The target is a phage tail assembly protein from Acinetobacter baumannii, possibly one domain of it; proteins of this kind help build the tail of a bacterial virus. Structures and binding effects alike are computed here, and nothing has been measured in a laboratory.

Target sequence: MKLLNIENISVKSDRFIEIAGKKHELKIMSVGEFTQFVKDAREIAASRDPLRELEFAIKVVSSALPDVPVEEIEKLQLPQLQAIVAFVSGQDNDSEEADEAADKEGK
Starting binder, the first reference: QSLRKRLRKFKRKIMRDFKKELKKNPNPSLEILQKFKDEAAKYLKKEFKENGISDEAVYFYIFFFKIFLNLLYFQILQKQ

This is the structural model for those sequences.
């Protein structure tokens, strides 16, 4: 008998966002969630409406943080939301501030 | 250069040029935003395709970079 047991495969992201002093682990999308994301994002992008796109992005961020009410995400200032979006999308190390933190002379 | 470094360099250039264009106008138009989003999407799609990365994975990355441009646009409008 050949058996694959998927329950032992780790599904933890090990990435956390701290909001109001509480750490929240990012949820990894299921295959179905990712597929639905692509379908929905194509429709939203076709609208070419940056507010609709932002509303959808907030929904995606909220799905990645199931323990955080969407109302708390909607209360964030634009730079805070930008930082979260960068982190969720894996693009948080693309700023000049990140380069400055990474530059260590003589070490 | 590695793909990651080329993408980062391109994104920084686009964001810098975009900020410069927005500051030229006291009421910047959505056309400027859409132009930069289209330019970014075109470049990123080409880079990912040349490196064999699937269309679905590319779409997630590109969608969120376009969200960054939207957010920068809204932040600049707030300062006006």
């Amino acid at each position: 008998m050949k058996l694959l047991n998927i329950e032992n495969i780790s599904v933890k992201s090990d990435r956390f966002i701290e909001i109001a002093g509480k750490k929240h682990e990012l949820k990894i999308m299921s295959v179905g969630e990712f597929t639905q994301f692509v379908k929905d994002a194509r429709e939203i992008a076709a609208s070419r409406d940056p507010l609709r796109e932002l509303e959808f992005a907030i929904k995606v961020v909220s799905s990645a943080l199931p323990d955080v009410p969407v109302e708390e995400i909607e209360k964030l200032q634009l730079p805070q939301l930008q930082a979260i979006v960068a982190f969720v999308s894996g693009q948080d190390n693309d700023s000049e501030e990140a380069d400055e933190a990474a530059d260590k002379e003589g070490k | 250069q590695s793909l990651r470094k080329r993408l980062r360099k391109f994104k920084r250039k686009i964001m810098r040029d975009f900020k410069k264009e927005l500051k030229k106008n006291p009421n910047p138009s959505l056309e400027i935003l859409q132009k930069f989003k289209d330019e970014a999407a075109k470049y990123l799609k080409k880079e990912f395709k040349e490196n064999g990365i699937s269309d679905e994975a590319v779409y997630f990355y590109i969608f969120f970079f376009k969200i960054f441009l939207n957010l920068l646009y809204f932040q600049i409008l707030q300062k006006q």

The target's site is mostly helical. Its greasy part includes F34, F37, V38, A41, L54, F56, A57, V60, L81 and V85, with P50 and L51 at one edge. Around this lie charged and polar residues: R42, R48, E53, Q82, S89, Q91 and D94. The binder is an 80-residue minibinder made of helices. In the starting model its third helix covers the greasy part, its second helix faces the target's P50, R48 and E53, and K11 on its first helix reaches the target's Q91 and D94. Each trial below edits the current reference, and an edit is carried forward only if the reference changes.

Trial 1. Verdict on Y61->R + F63->Y + F65->L, all on the binder's third helix?
Result: Detrimental, by a large predicted margin; the reference stays. Y61 lies against the target's Q91 and bonds to it through its backbone, whereas R61 has no steady contact. Y63 keeps F63's neighbors, the target's F37, A41 and F56. F65 had only a glancing contact with Q91, which L65 loses. The lost hold on Q91 may contribute, but the trial cannot separate the edits.

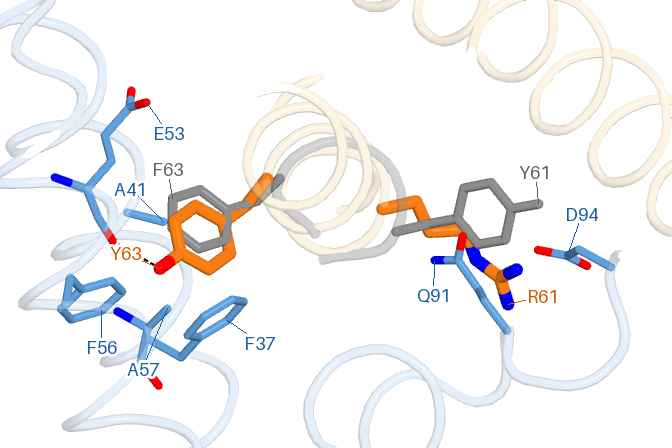
Binder edits F63->Y and Y61->R, with old side chains gray, new ones orange and target residues F37, A41, E53, F56, A57, Q91 and D94 blue. In every panel, a dashed line is a polar contact in that particular model; the discussion ignores those that don't recur across predictions.

Trial 2. Tell me what Y59->E, on the third helix, does to affinity for the target.
Result: Leaves it about unchanged, by prediction; the reference stays. Y59 rests against the target's A41 and R42, and E59 keeps only R42. The new negative charge beside a positive arginine may make up for the lost aromatic ring.

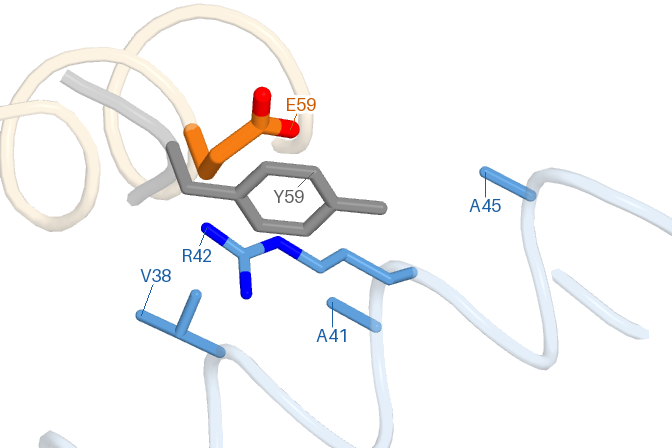
Binder edit Y59->E beside target residues V38, A41, R42 and A45.

Trial 3. Could F64->V + F65->M + F74->W, all on the third helix, weaken the interaction with the target?
Result: Yes, it likely weakens it, and the predicted loss is large; the reference stays. F64 sits among the target's F37, V60, V85 and S89, while F74 covers P50, L51 and L54. The edited binder has no trustworthy modelled position, so its new contacts cannot be read. V64 is smaller than phenylalanine and may fill its pocket poorly, though the other edits could be to blame.

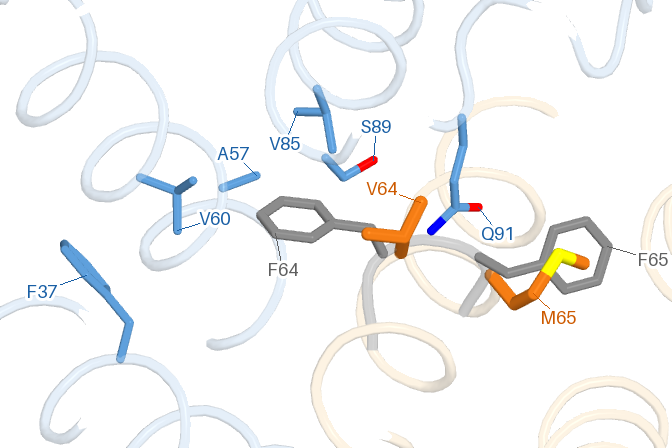
Binder edits F64->V and F65->M near target residues F37, A57, V60, V85, S89 and Q91.

Trial 4. Verdict on K37->Y, on the second helix, + F68->N + L71->R, on the third?
Result: Detrimental, with a large predicted loss; the reference stays. K37 forms a salt bridge with the target's E53, F68 touches A86, and L71 nestles among L54, L81, Q82 and V85. Again the model gives no dependable placement for the variant. A charged R71 in such greasy surroundings is a plausible burden, but it is not tested alone.

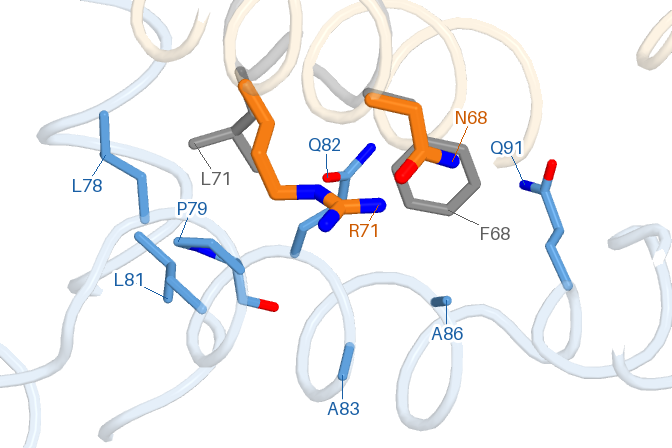
Binder edits L71->R and F68->N, laid onto the earlier design's pose, with target residues L78, P79, L81, Q82, A83, A86 and Q91.

Trial 5. Tell me what E56->D + Y61->N + Q78->K, on the third helix, does to affinity for the target.
Result: Lowers it, by prediction; the reference stays. E56 lies against the target's F34 and V38, and D56 trades them for a salt bridge with R42. N61 keeps the backbone bond to Q91 but not the side-chain packing. Position 78 has a marginal contact with the target's L78 either way. The smaller side chain at 61 may cost packing, though the edits are not separated.

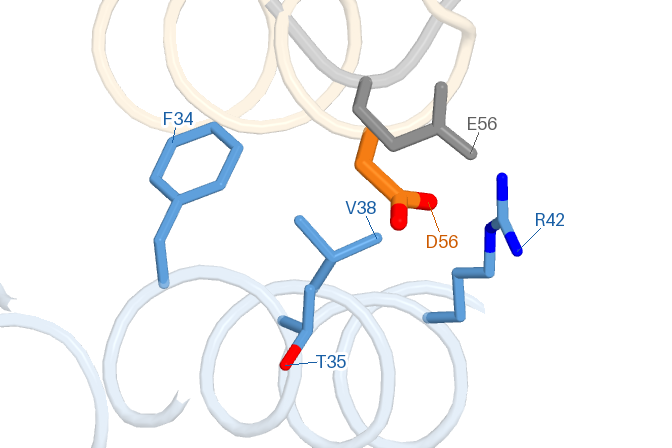
Binder edit E56->D near target residues F34, T35, V38 and R42.

Trial 6. Could F64->Y weaken the interaction with the target?
Result: Yes, it likely weakens it, and by a large margin; the reference stays. Y64 still meets the target's F37, V85 and S89 but loses V60. Elsewhere, the binder's Q34 loses its packing against R48, F60 loses S89 and L71 loses L54. As this edit stands alone, the predicted drop belongs to it; the added polar hydroxyl probably suits this largely greasy pocket badly.

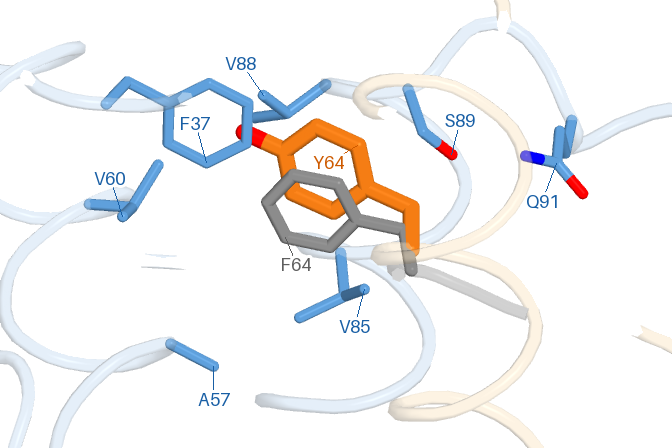
Binder edit F64->Y among target residues F37, A57, V60, V85, V88, S89 and Q91.

Trial 7. Verdict on F63->W?
Result: Neutral, by prediction; the reference stays. F63 touches the target's F37, A41 and F56; W63 gives up F37 and reaches A57 and V60. Contacts with R48 from the binder's Q34 and D38 disappear, while Y59 and F60 gain V38. Tryptophan is also a large aromatic, which may be why the exchange roughly balances.

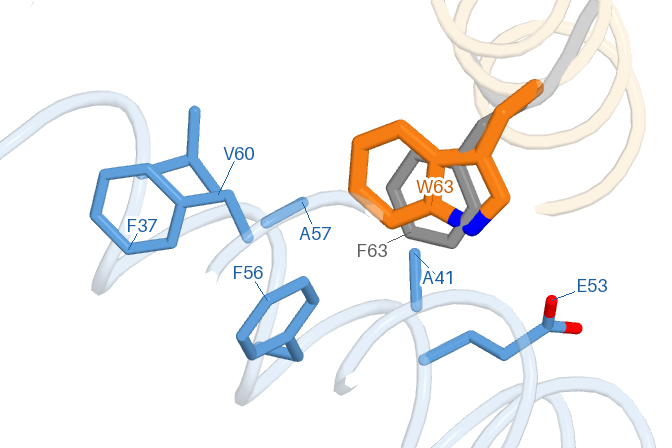
Binder edit F63->W near target residues F37, A41, E53, F56, A57 and V60.

Trial 8. Tell me what I67->L, on the third helix, does to affinity for the target.
Result: Lowers it, with a large predicted effect; the reference stays. I67 meets the target's E53, A57 and V85, and L67 loses V85. The binder's F60 also loses S89, and L71 loses L54. Leucine matches isoleucine in size and greasiness, so its different shape is the likelier problem, but the contacts only partly explain so large a drop.

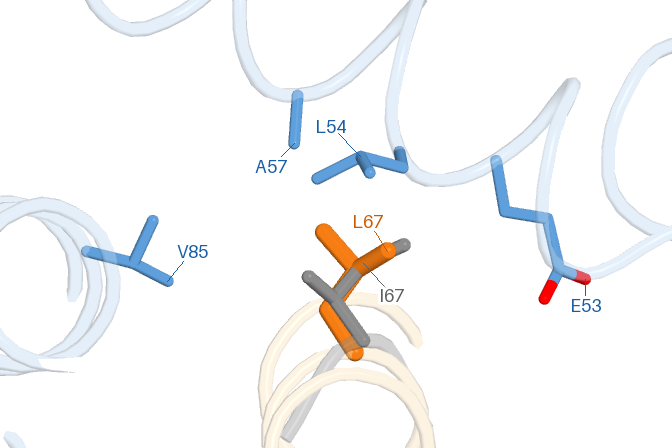
Binder edit I67->L beside target residues E53, L54, A57 and V85.

Trial 9. Could E56->D + I67->V + L71->I weaken the interaction with the target?
Result: Unlikely; it should strengthen it, by prediction. All of these edits are carried forward into a new reference. D56 keeps the target's F34 and V38 and adds a salt bridge with R42. V67 keeps E53 and A57 but loses V85, as L67 did, so that loss alone need not be harmful. I71 gives up V85 and gains L78, keeping L54, L81 and Q82. The opposite charges at D56 and R42 may help, but no single edit can take the credit.

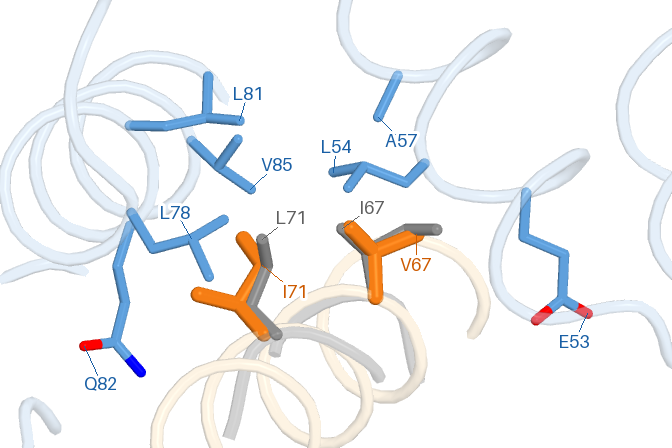
Binder edits L71->I and I67->V with target residues E53, L54, A57, L78, L81, Q82 and V85.

Trial 10. Verdict on D38->E, on the second helix, + A57->L + F74->H, on the third?
Result: Detrimental, by a large predicted margin; the reference stays. E38 keeps the salt bridge with the target's R48, and L57 settles against F34. F74 covers P50 and L54, but H74 only grazes L78, and the binder's L30 loses P50. Replacing a greasy ring with a more polar one is a likely contributor, not an isolated cause.

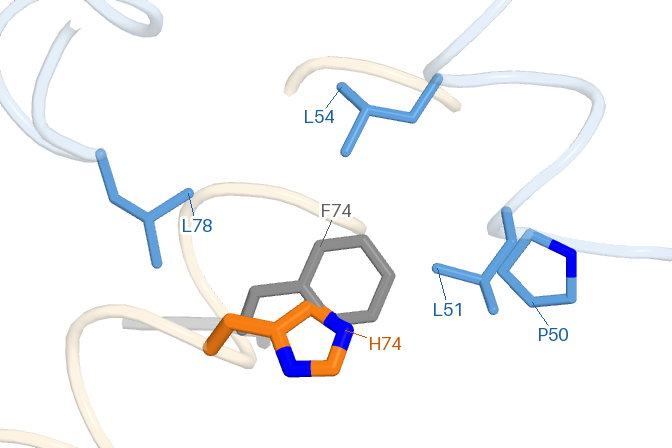
Binder edit F74->H near target residues P50, L51, L54 and L78.

Trial 11. Tell me what Q75->K, on the third helix, does to affinity for the target.
Result: Leaves it about unchanged, by prediction; the reference stays. Both side chains lie against the target's L78 and hydrogen-bond to Q82. The preserved contacts fit the neutral outcome.

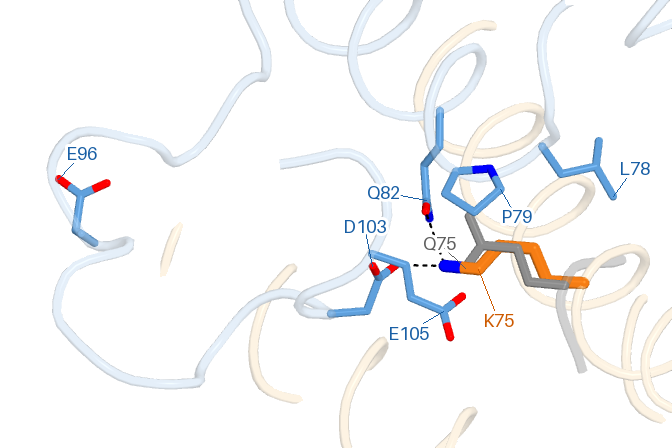
Binder edit Q75->K near target residues L78, P79, Q82, E96, D103 and E105.

Trial 12. Could F63->Y weaken the interaction with the target?
Result: Unlikely; it should strengthen it, by prediction. Y63 is carried forward in a new reference. It keeps F63's contacts with the target's A41, A45, E53 and F56 and adds a hydrogen bond to the backbone of E53. The binder's Y59 gains V38 and V67 gains L54, while F60 loses F37. The added polar group, with the ring retained, probably accounts for the gain.

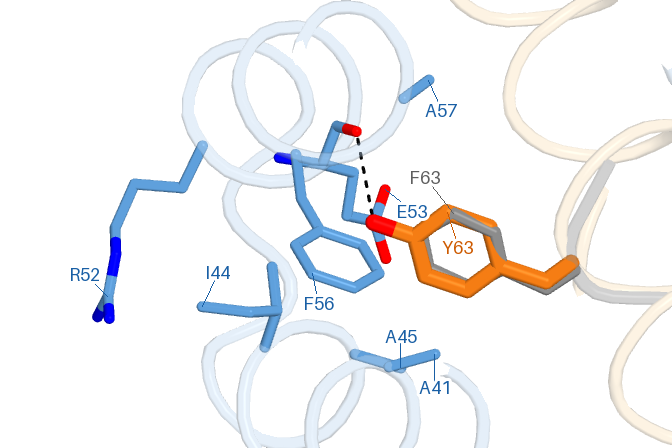
Binder edit F63->Y among target residues A41, I44, A45, R52, E53, F56 and A57.

Trial 13. Verdict on Q34->L, on the second helix?
Result: Detrimental, by prediction; the reference stays. Q34 hydrogen-bonds to the backbone of the target's R48 and lies against that residue; L34 keeps only the packing. The binder's F60 also loses V38, and V67 loses L54. Leucine cannot make the side-chain hydrogen bond, which probably matters.

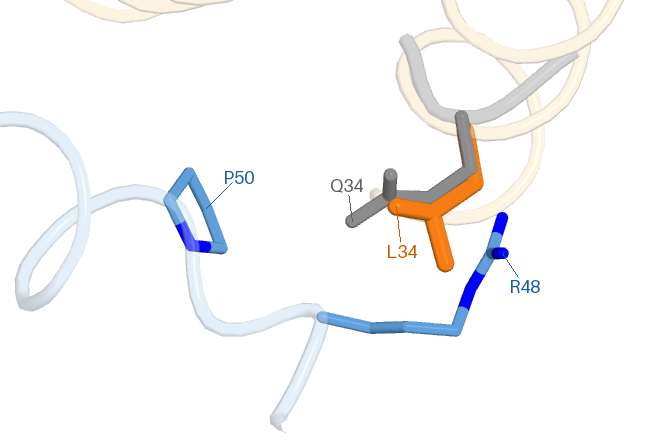
Binder edit Q34->L near target residues R48 and P50.

Trial 14. Tell me what Q34->M + Y61->F + Y63->F does to affinity for the target.
Result: Lowers it, by prediction; the reference stays. M34 lies against the target's R48 and P50 but loses the bond to R48's backbone. F61 keeps both its packing and its backbone bond to Q91. F63 loses A45 and the bond to E53's backbone. The lost polar bonds at 34 and 63 are plausible causes, though their shares are unknown.

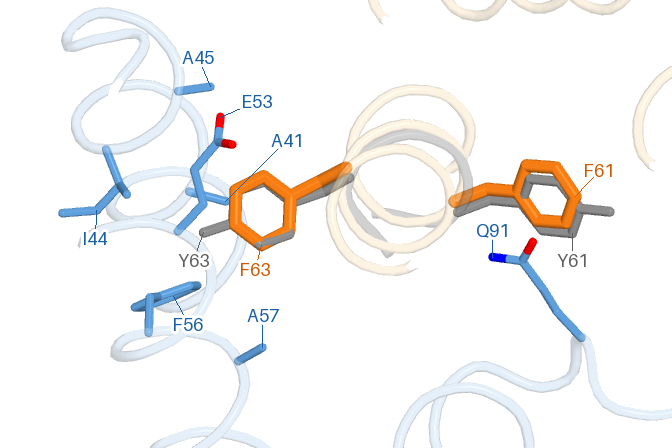
Binder edits Y63->F and Y61->F with target residues A41, I44, A45, E53, F56, A57 and Q91.

Trial 15. Could R8->K, on the first helix, + Y63->F + Q78->K weaken the interaction with the target?
Result: Yes, it likely weakens it; the reference stays. K8 still touches the target's D94 and adds a salt bridge with D99. F63 gains F37 but loses A45 and the bond to E53's backbone, while K78 has a weaker hold on L78 than Q78. The missing bond at 63 may outweigh the new salt bridge, but the edits are not separated.

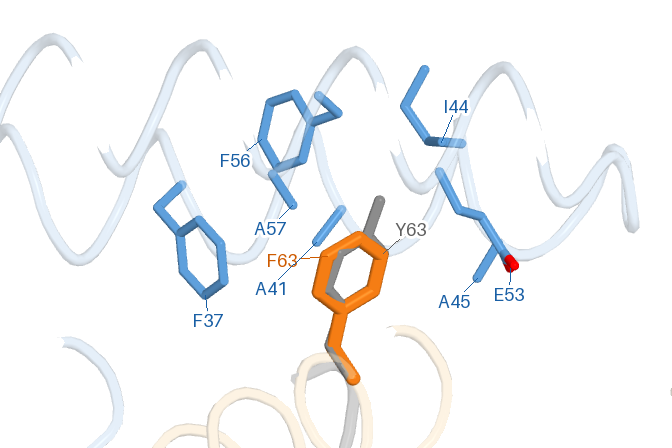
Binder edit Y63->F near target residues F37, A41, I44, A45, E53, F56 and A57.

Trial 16. Verdict on L33->N + Q34->K, on the second helix, + V67->A, on the third?
Result: Neutral, by prediction; the reference stays. N33 still meets the target's P50. K34 loses the bond to R48's backbone and puts like charge near that arginine. A67 keeps only marginal contacts, and D56 loses R42. In return, the binder's Y59 bonds to R42's backbone, Y63 gains F37 and F64 gains V88. These gains may offset the losses, but the contacts do not settle it.

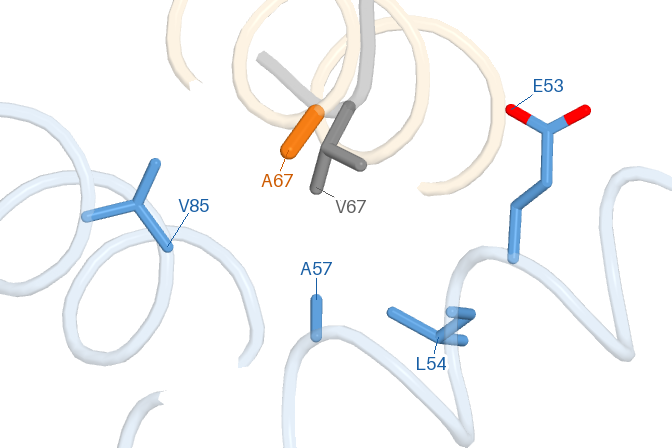
Binder edit V67->A beside target residues E53, L54, A57 and V85.

Trial 17. Tell me what D38->S, on the second helix, + F64->Q + K66->T, on the third, does to affinity for the target.
Result: Lowers it, by a large predicted margin; the reference stays. S38 loses the salt bridge with the target's R48. Q64 keeps S89 but loses A57, V60 and V85, and T66 loses a slight contact with A45. A polar side chain in place of F64 is a likely contributor, alongside the lost charge pair.

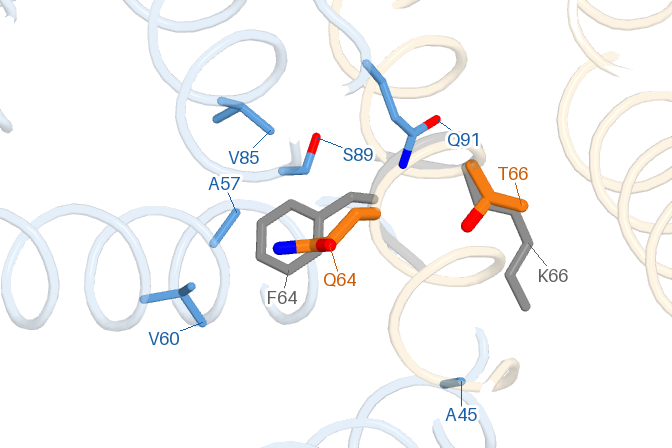
Binder edits F64->Q and K66->T near target residues A45, A57, V60, V85, S89 and Q91.

Trial 18. Could K9->R, on the first helix, weaken the interaction with the target?
Result: Unlikely; it should stay similar, by prediction, and the reference stays. Neither side chain has a steady contact with the target, though the binder's R8 loses D94. The edit keeps the positive charge at a position outside the main interface, which fits the small effect.

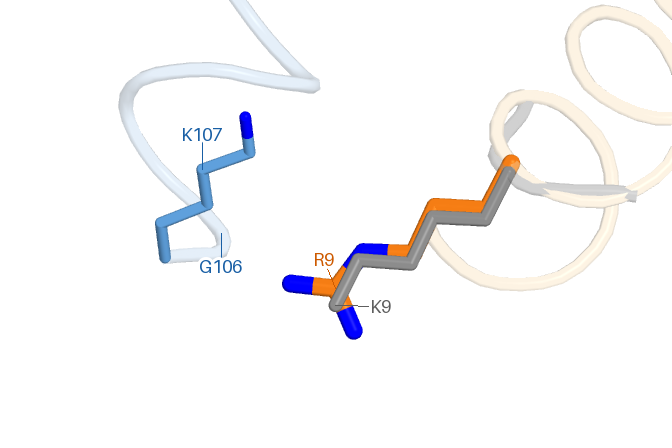
Binder edit K9->R near target residues G106 and K107.

The best design by prediction is therefore the reference set in trial 12, which differs from the start by E56->D, F63->Y, I67->V and L71->I.
Final binder: QSLRKRLRKFKRKIMRDFKKELKKNPNPSLEILQKFKDEAAKYLKKEFKENGISDDAVYFYIYFFKVFLNILYFQILQKQ

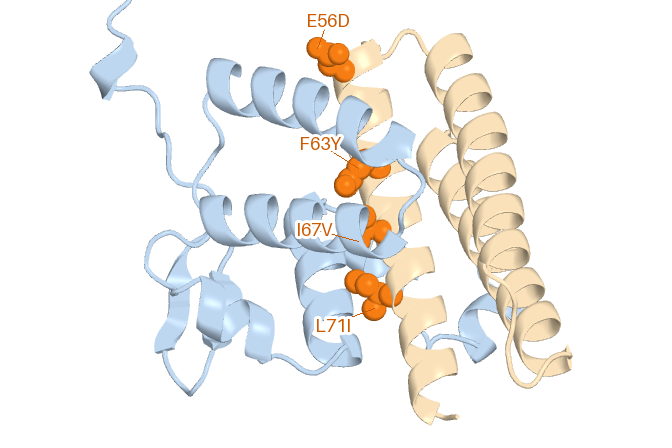
The whole final complex, with the target pale blue, the binder pale orange and the side chains that differ from the start shown as orange spheres.

The predictions favor a third helix that presents greasy side chains to the target's groove, with polar groups placed where they find partners. Position 64 most clearly wants phenylalanine: tyrosine alone is costly, and valine and glutamine appear only in strongly weakened combinations. Position 67 favors isoleucine or valine over leucine; alanine passes only in a neutral combination. At 71, leucine and isoleucine both serve, while arginine is suspect. At 74, phenylalanine is the safe choice, since tryptophan and histidine both sit in failing groups.

Position 63 wants an aromatic, preferably tyrosine, which can reach the backbone of the target's E53. At 34, glutamine is favored for its bond to R48's backbone; leucine alone weakens predicted binding, although lysine is tolerated in company. Aspartate at 56 can pair with R42, but it appears in both a better and a worse combination, so its own value is open. Keeping D38 opposite R48 and K37 opposite E53 is sensible, though neither is tested alone. Tyrosine at 61 holds Q91, and its replacements appear only in weakened groups.

Positions 9, 59 and 75 tolerate the single edits tried. The main things to avoid are polar or charged groups in the greasy pocket, and the loss of side chains that bond to the target's backbone.